The binder covers a largely helical surface of an importin N-terminal domain-containing protein from fabids, where nonpolar side chains lie among a few charged ones beside a short loop. It is a minibinder of 66 residues in three helices.

Target sequence: MTQLLKDLSSNQLHRSVKPPIFSCFGDLALAIGENFEKYLMYAMPMLQSAAELSAHTSGVDDDMIEYTNTLRNGIMEAYSGILQGFKGSPKTQLLMPYAPHVLQFLDSLYIEKDMDDLVIKTAIGLLGDLADTLGSAVGPLIMQSMSAKEFLNECLMSDDPSIKESAEWVKIAISRATNF

Starting binder sequence: GKSISEKVKKAIKRFMKKLKYYPPEFPSKEIEYFLKELEDDDDDDLDKFAELLFKILERLLKFLQV

Computed backbone of the complex, before any changes:
């Protein structure tokens, strides 16, 4: 293992490896549940940094836009997997400091108006995972988001049955988190 | 449910599947080989598999700092 990691350090890695790596953080978190706690302090700063870098596409050419959306999707899969992995655990409160950053990322994606269908589906699922996992603790943050309500409403009216079905679940999850 | 070891091995399999679409100059063959050996390992030490997978992923991301 150590020798493999040293070999990787000596080789040039292509940027396209990043999205599956982030997605795999989510898969790992789903697999080990609350045991992901010991990795959280290392994974979340990397996710936040990648989210901030991928949120701004000004001056990005067409090929980089496609990569950026793939990266955005991998980041959201990581966040969703981490949330789902902690769901039902007494340790879910450890995720609260990161919730504002996740919501800020979702707001940025909505403002860009360039999400493809996969990114839309992953994003509405992530919004739902926030509400479902963190419950009433995250409700005020969701209500303060400028774009979450509009994004949900657009997904509820989507022609894509998969997106619409996800949005209907998310509406219930948010209703429970906000106690209205 | 499945044991945590089996769930981590499934995460490794999904990751290796996604890696197969990368350029030949990427050393993914070496990564695939080590991840495949880890997936096939009969050891049930759950923390060992999770820690090894996380260290691989963390190292790859730190190397790719862009």
């Amino acid at each position: 293992m150590t020798q493999l990691l040293k070999d990787l350090s000596s080789n040039q890695l292509h940027r396209s490896v990043k999205p599956p790596i982030f997605s795999c953080f989510g898969d790992l978190a789903l697999a080990i549940g609350e045991n992901f706690e010991k990795y959280l302090m290392y994974a979340m700063p990397m996710l936040q940094s990648a989210a901030e870098l991928s949120a701004h596409t000004s001056g990005v050419d067409d090929d980089m836009i496609e990569y950026t959306n793939t990266l955005r999707n991998g980041i959201m899969e990581a966040y969703s997997g981490i949330l789902q992995g902690f769901k039902g655990s007494p340790k879910t409160q450890l995720l609260m400091p990161y919730a504002p950053h996740v919501l800020q990322f979702l707001d940025s994606l909505y403002i860009e108006k360039d999400m493809d269908d996969l990114v839309i589906k992953t994003a509405i699922g992530l919004l739902g995972d926030l509400a479902d996992t963190l419950g009433s603790a995250v409700g005020p943050l969701i209500m303060q988001s400028m774009s979450a309500k509009e994004f949900l409403n657009e997904c509820l009216m989507s022609d894509d049955p998969s997106i619409k079905e996800s949005a209907e679940w998310v509406k219930i999850a948010i209703s429970r988190a906000t106690n209205f | 449910g499945k044991s945590i070891s089996e769930k981590v091995k499934k995460a490794i399999k999904r990751f290796m599947k996604k890696l197969k679409y990368y350029p030949p100059e990427f050393p993914s063959k070496e990564i695939e080989y080590f991840l495949k050996e880890l997936e096939d390992d009969d050891d049930d030490d759950l923390d060992k598999f999770a820690e090894l997978l996380f260290k691989i992923l963390e190292r790859l991301l730190k190397f790719l700092q862009v």

Every structure and every change in binding described here comes from a computer model judging predicted interfaces, and none is measured. Each mutant is made from, and compared with, the reference: the best design so far, initially the starting binder.

## Mutant 1

Problem: Binder Pro27 touches target Leu8, Asn11 and Leu13, while binder Glu30 grazes target Leu4. What follows from mutating proline 27 to glutamate and glutamate 30 to glutamine?

Solution: Predicted affinity holds steady, and the reference stays. Gln30 hydrogen-bonds to target Asp7, but Glu27 brings a like charge near that aspartate and gives up the proline's packing. The effects may cancel.

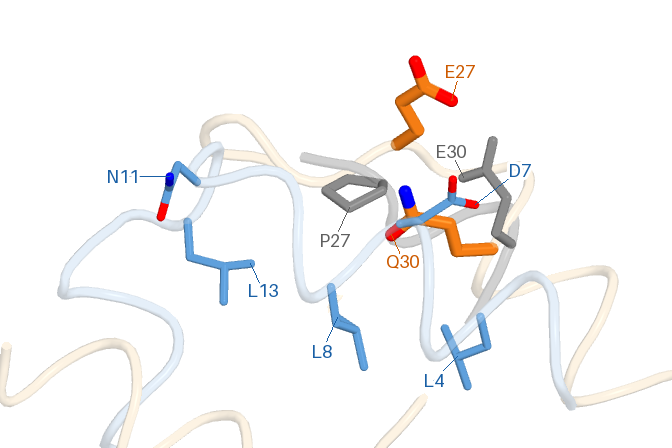
Proline 27 to glutamate and glutamate 30 to glutamine, with old side chains gray, new ones orange, and target Leu4, Asp7, Leu8, Asn11 and Leu13 blue. Throughout, dashed lines are the polar contacts of just the one model drawn; the text counts only contacts that most of the models share.

## Mutant 2

Problem: In the binder's first helix, Ala11 rests against target Asp27. How does alanine 11 to asparagine fare?

Solution: It comes out level in the prediction and is not kept. Asn11 finds no stable partner, and the binder shifts, trading contacts with target Leu28, Ala31 and Ile32 for others with Val17 and Asp27, perhaps an even exchange.

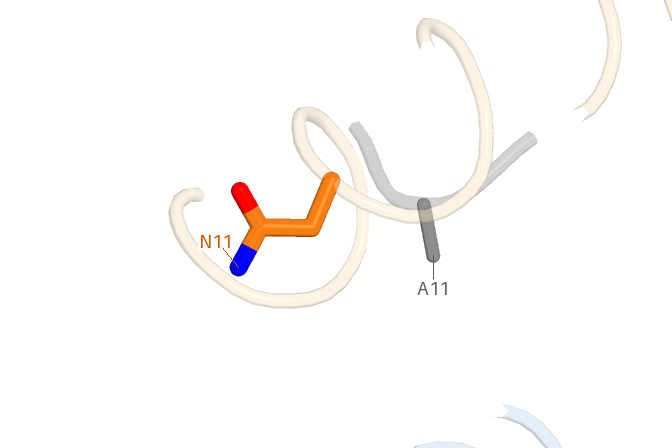
Alanine 11 to asparagine, with the old binder overlaid on the new pose and no target residue near enough to draw.

## Mutant 3

Problem: Binder Phe15 covers target Pro20, Ile21 and Cys24, and binder Phe34 meets target Leu4. What comes of phenylalanine 15 to valine with phenylalanine 34 to arginine?

Solution: The modelled interface is about as good as before, so the reference stands. In a shifted pose, Val15 retains only Cys24, and Arg34 has no lasting contact. A smaller nonpolar residue seems tolerable at 15.

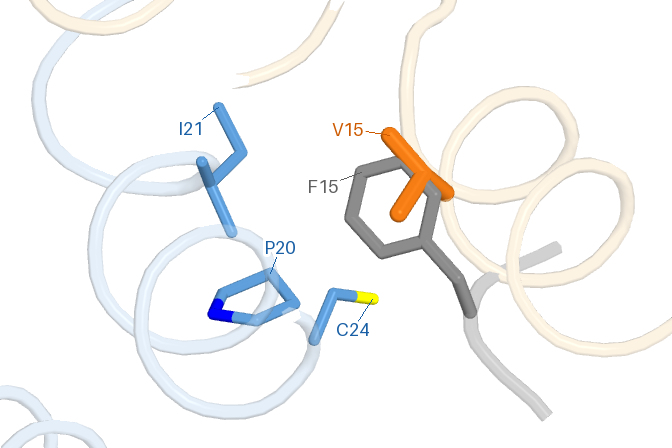
Phenylalanine 15 to valine beside target Pro20, Ile21 and Cys24.

## Mutant 4

Problem: Binder Glu30 lightly touches target Leu4, and Leu53, in the binder's third helix, lies against target Cys24 and Leu28. What do glutamate 30 to isoleucine and leucine 53 to lysine do?

Solution: Predicted affinity falls, and both are dropped. The model cannot place the binder reliably. A lysine charge on a nonpolar patch is a plausible cause, though neither mutation is tested alone.

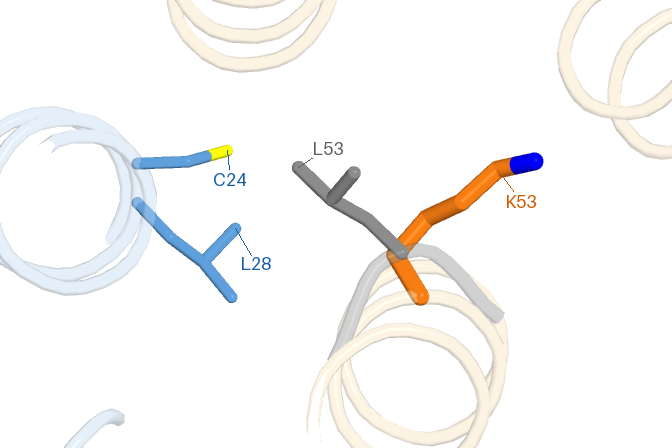
Leucine 53 to lysine beside target Cys24 and Leu28.

## Mutant 5

Problem: Binder Leu57, one turn further along, nestles against target Ile21, Cys24 and Phe25. What is the effect of leucine 57 to valine?

Solution: The mutant comes out behind in the prediction and is discarded. Its pose is uncertain. Valine is shorter and less suited to helices, so it may fill this hydrophobic site poorly.

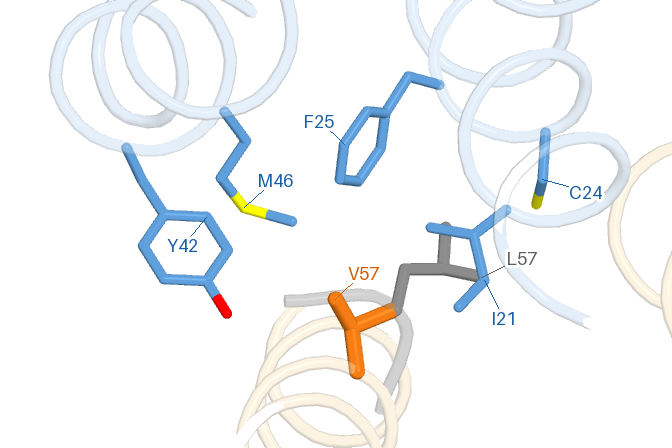
Leucine 57 to valine among target Ile21, Cys24, Phe25, Tyr42 and Met46.

## Mutant 6

Problem: The ring of binder Phe15 lies over target Pro20, Ile21 and Cys24. What happens with phenylalanine 15 to glutamate?

Solution: The modelled interface deteriorates, so Phe15 stays. No dependable pose emerges. These target residues probably offer a carboxylate little to replace the water it would shed.

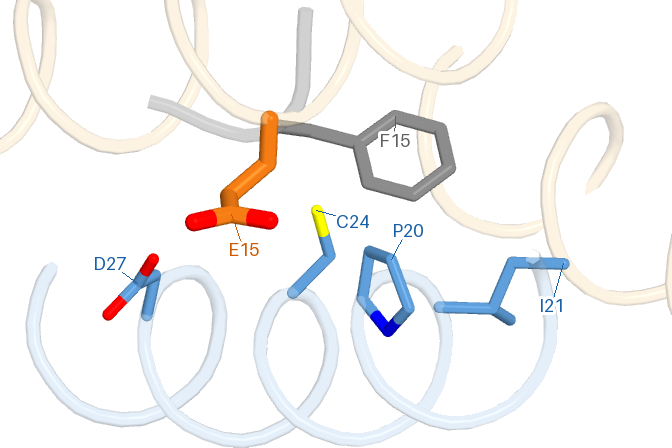
Phenylalanine 15 to glutamate near target Pro20, Ile21, Cys24 and Asp27.

## Mutant 7

Problem: With binder Phe15 on that same patch and binder Glu30 skimming target Leu4, how do phenylalanine 15 to isoleucine and glutamate 30 to histidine fare?

Solution: Predicted affinity is essentially unchanged, and neither is adopted. Ile15 meets target Cys24 and Asp27, while His30 touches Leu4 and hydrogen-bonds to target Asp7. These gains may offset packing lost along the binder's first helix.

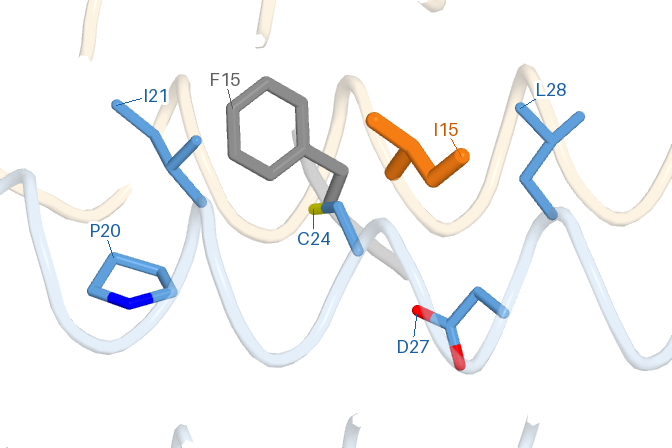
Phenylalanine 15 to isoleucine near target Pro20, Ile21, Cys24, Asp27 and Leu28.

## Mutant 8

Problem: Binder Leu57 reaches target Ile21, Cys24 and Phe25 from within a helix. What does leucine 57 to proline do?

Solution: Predicted affinity falls, and leucine remains. The binder's placement is unresolved. Proline lacks the backbone hydrogen that a helix needs, so it may distort the helix as well as remove packing.

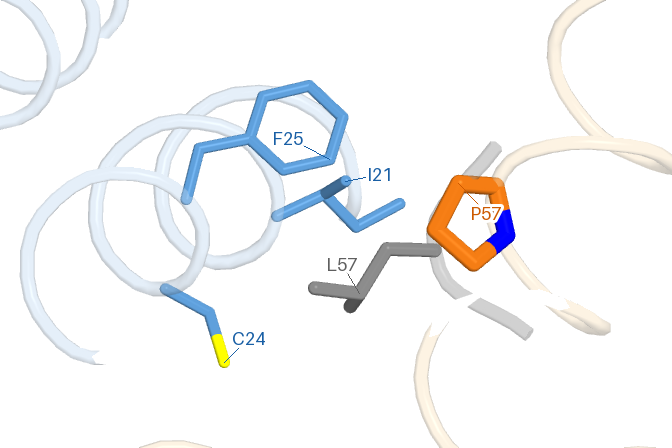
Leucine 57 to proline, overlaid on the earlier pose, with target Ile21, Cys24 and Phe25.

## Mutant 9

Problem: Binder Glu58 touches target Met46, and Leu64, in the binder's tail, contacts target Leu13, Val17 and Lys18. What results from glutamate 58 to valine and leucine 64 to valine?

Solution: The modelled interface improves, and this mutant becomes the reference. Val58 keeps Met46, Val64 lies against target Arg15 and Lys18, and binder Phe63 and Gln65 gain backbone-to-backbone hydrogen bonds with target Leu13. Either a nonpolar partner for methionine or the reseated tail could be responsible.

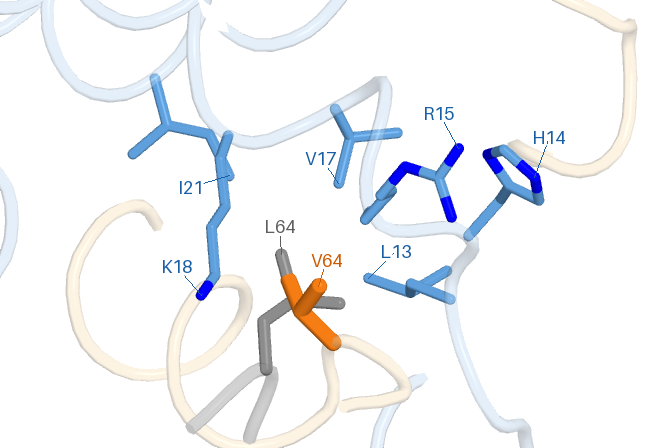
Leucine 64 to valine near target Leu13, Arg15, Val17 and Lys18.

## Mutant 10

Problem: Binder Arg59 now only brushes target Leu5. How does arginine 59 to tyrosine compare?

Solution: The prediction is about even, and arginine stays. Tyr59 settles against target Leu5 and Leu8, but this added packing appears to count for little.

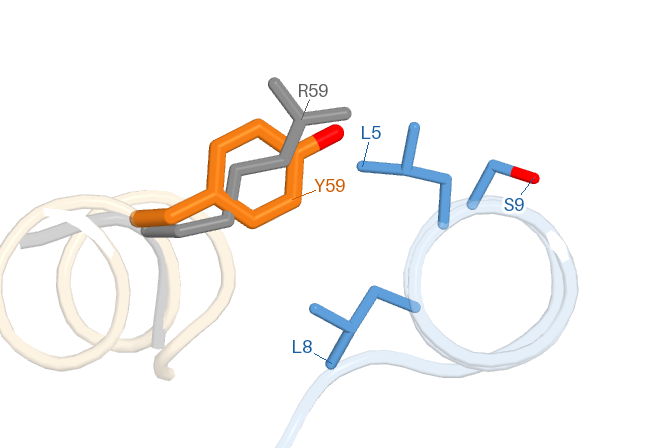
Arginine 59 to tyrosine beside target Leu5, Leu8 and Ser9.

## Mutant 11

Problem: Binder Lys7 touches target Ala31, and binder Leu57 sits on target Ile21, Cys24 and Phe25. What follows from lysine 7 to phenylalanine with leucine 57 to alanine?

Solution: Predicted affinity falls sharply, and the pair is rejected. There is no trustworthy pose. The other replacements of Leu57 suggest that alanine leaves its site underfilled, though Phe7 may contribute.

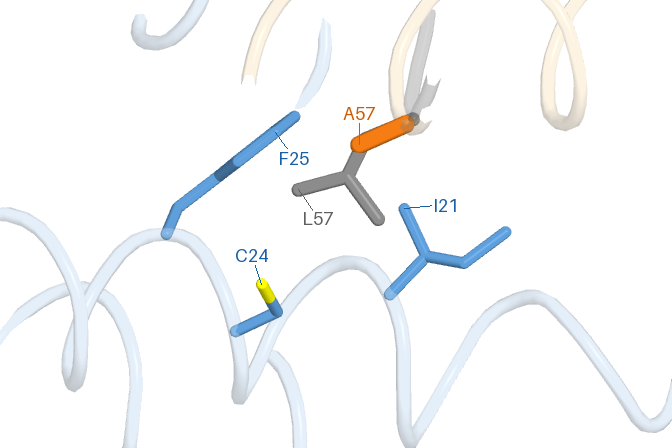
Leucine 57 to alanine beside target Ile21, Cys24 and Phe25.

## Mutant 12

Problem: Binder Ala11 meets target Asp27. Binder Phe63 touches target Ser9 and Leu13, bonding to the latter's backbone. What do alanine 11 to isoleucine and phenylalanine 63 to valine do?

Solution: This mutant comes out far ahead in the prediction and is the new reference. Ile11 still meets Asp27, and Val63 keeps both the packing and the backbone bond with Leu13. Such similar contacts do not explain the large gain, and neither mutation can be credited alone.

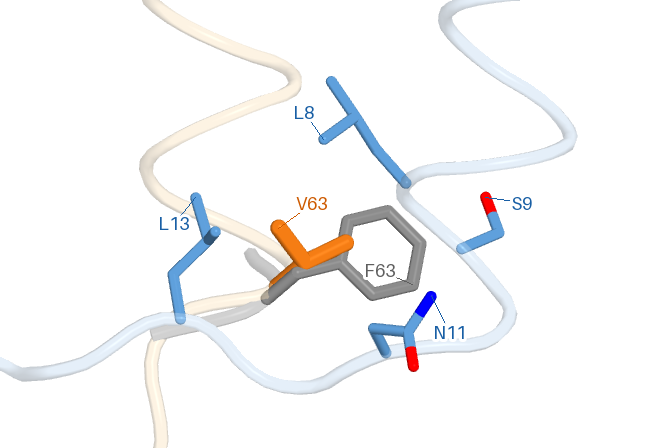
Phenylalanine 63 to valine near target Leu8, Ser9, Asn11 and Leu13.

## Mutant 13

Problem: Binder Phe15 still spans target Pro20, Ile21 and Cys24. What about phenylalanine 15 to threonine?

Solution: The modelled interface deteriorates greatly, and the reference holds. Thr15 keeps Cys24 and hydrogen-bonds to target Asp27, while binder Lys18 loses its salt bridge to target Glu77. Similarly sized valine is tolerated in an earlier double mutant, so polarity is the likelier problem.

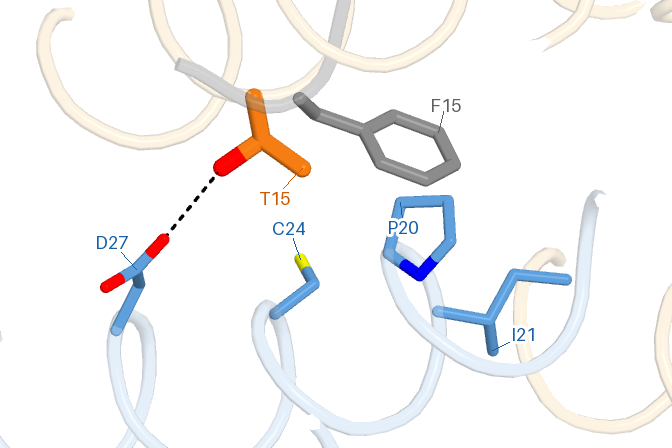
Phenylalanine 15 to threonine near target Pro20, Ile21, Cys24 and Asp27.

## Mutant 14

Problem: Binder Leu57 contacts target Ile21, Cys24 and Phe25, and binder Leu61 contacts target Lys18, Ile21, Phe22, Phe25 and Met46. How do leucine 57 to aspartate and leucine 61 to glutamate fare?

Solution: They come out far behind in the prediction and are dropped. The binder shifts, both acids form salt bridges with target Lys18, and Glu61 hydrogen-bonds to target Ser49. These polar links apparently cannot replace the hydrophobic packing.

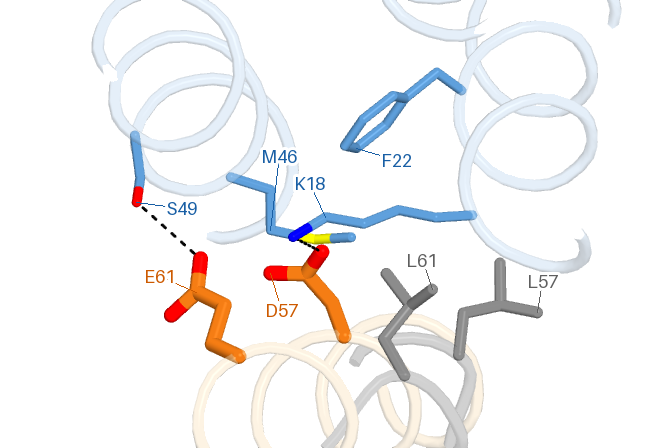
Leucine 57 to aspartate and leucine 61 to glutamate, with the old binder overlaid on the new pose, near target Lys18, Phe22, Met46 and Ser49.

## Mutant 15

Problem: Binder Lys7 makes only glancing contact with target Ala31. What does lysine 7 to arginine do?

Solution: Predicted affinity falls, so lysine is retained. Arg7 gains a hydrogen bond to the backbone of Ala31, and the contacts leave the decline unexplained.

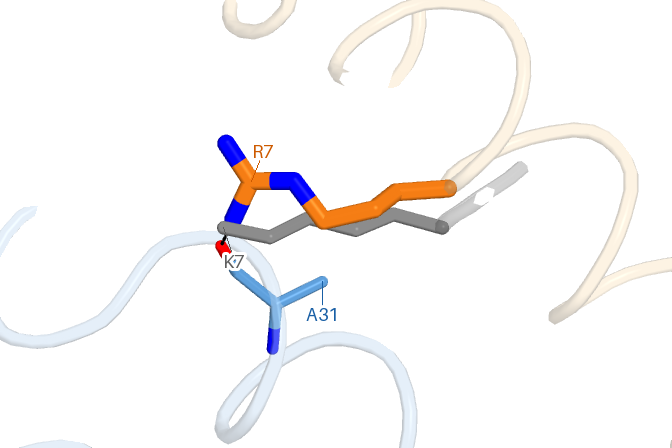
Lysine 7 to arginine beside target Ala31.

## Mutant 16

Problem: Binder Leu61 sits among target Lys18, Ile21, Phe22, Phe25 and Met46. What is the effect of leucine 61 to asparagine?

Solution: A steep fall in predicted affinity rules it out. Asn61 hydrogen-bonds to target Lys18, the pose moves, and binder Phe54 leaves target Leu28. A small polar amide probably cannot anchor the helix in this oily site.

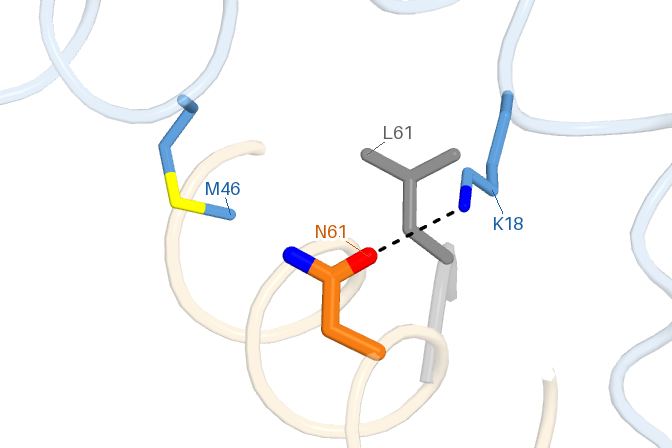
Leucine 61 to asparagine, with the old binder overlaid on the new pose, near target Lys18 and Met46.

## Mutant 17

Problem: Pro23, in the loop after the binder's first helix, grazes target His14 and Ser16. What comes of proline 23 to alanine?

Solution: Predicted affinity rises, making this the reference. Ala23 only brushes target Leu13 and Val17, but binder Val8, Met16 and Tyr22 gain packing with target Leu28, Leu4 and Pro20, respectively, while binder Lys18 loses its contacts. A more flexible loop may let the helix resettle.

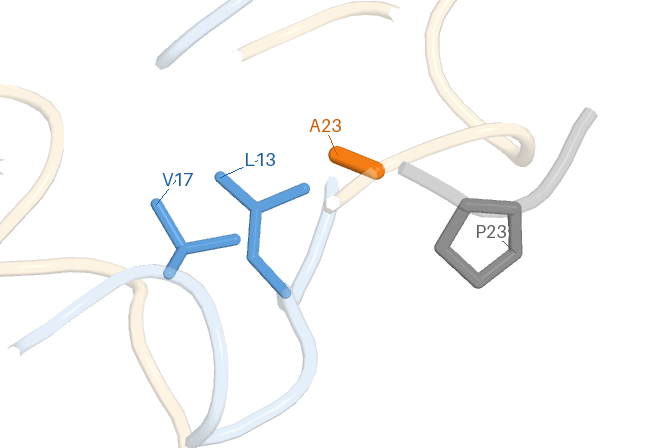
Proline 23 to alanine, with the old binder overlaid on the new pose, near target Leu13 and Val17.

## Mutant 18

Problem: Binder Ala50 touches target Ile32 and Tyr39, and binder Glu51 has a backbone hydrogen bond to that tyrosine. What follows from alanine 50 to glycine and glutamate 51 to alanine?

Solution: Predicted affinity scarcely moves, and the reference stays. Gly50 only skims target Leu28 and Tyr39, while Ala51 preserves the hydrogen bond, presumably because it needs no particular side chain.

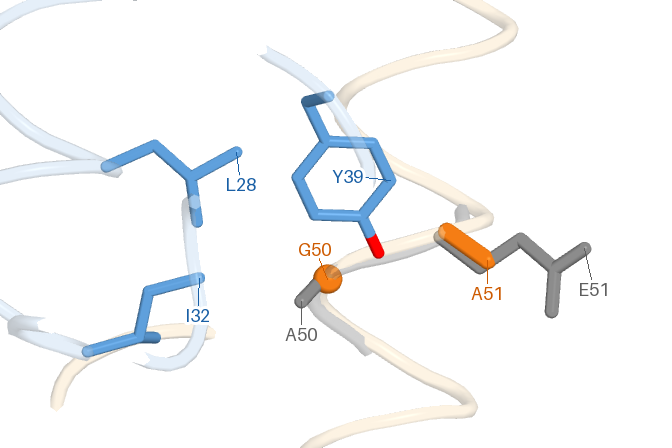
Alanine 50 to glycine and glutamate 51 to alanine near target Leu28, Ile32 and Tyr39.

## The resulting design

Mutant 17 is the best overall, far ahead of the start in the prediction. It carries alanine 11 to isoleucine, proline 23 to alanine, glutamate 58 to valine, phenylalanine 63 to valine and leucine 64 to valine.

Final binder sequence: GKSISEKVKKIIKRFMKKLKYYAPEFPSKEIEYFLKELEDDDDDDLDKFAELLFKILVRLLKVVQV

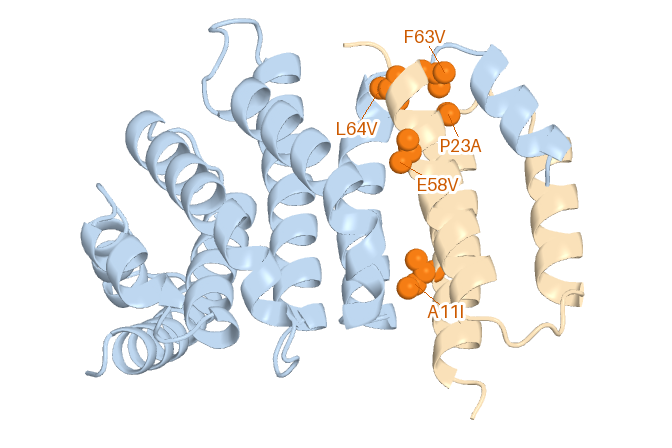
The whole final complex, with the target pale blue, the binder pale orange and side chains that differ from the start as orange spheres.

## What this target wants

The predictions favor a hydrophobic helix face, with binder Leu53, Phe54, Leu57 and Leu61 covering the patch formed by target Ile21, Phe22, Cys24, Phe25 and Leu28. Leucine beats every replacement tried at 57 and 61. Binder position 15 prefers a nonpolar side chain: phenylalanine serves, and valine and isoleucine are tolerated in double mutants.

Around this core, the favored design has salt bridges from binder Arg14 to target Asp27 and from binder Asp47 to target Lys38, plus backbone bonds from binder positions 63 and 65 to target Leu13. The model prefers alanine at binder position 23, while Val58 with Val64, and Ile11 with Val63, are supported only as pairs.

The predictions argue against shrinking binder Leu57 or replacing it with proline, and against polar or charged side chains at 15, 61 and probably 53 and 57. At 15 and 61, even a new hydrogen bond fails to make up for the loss of a nonpolar side chain.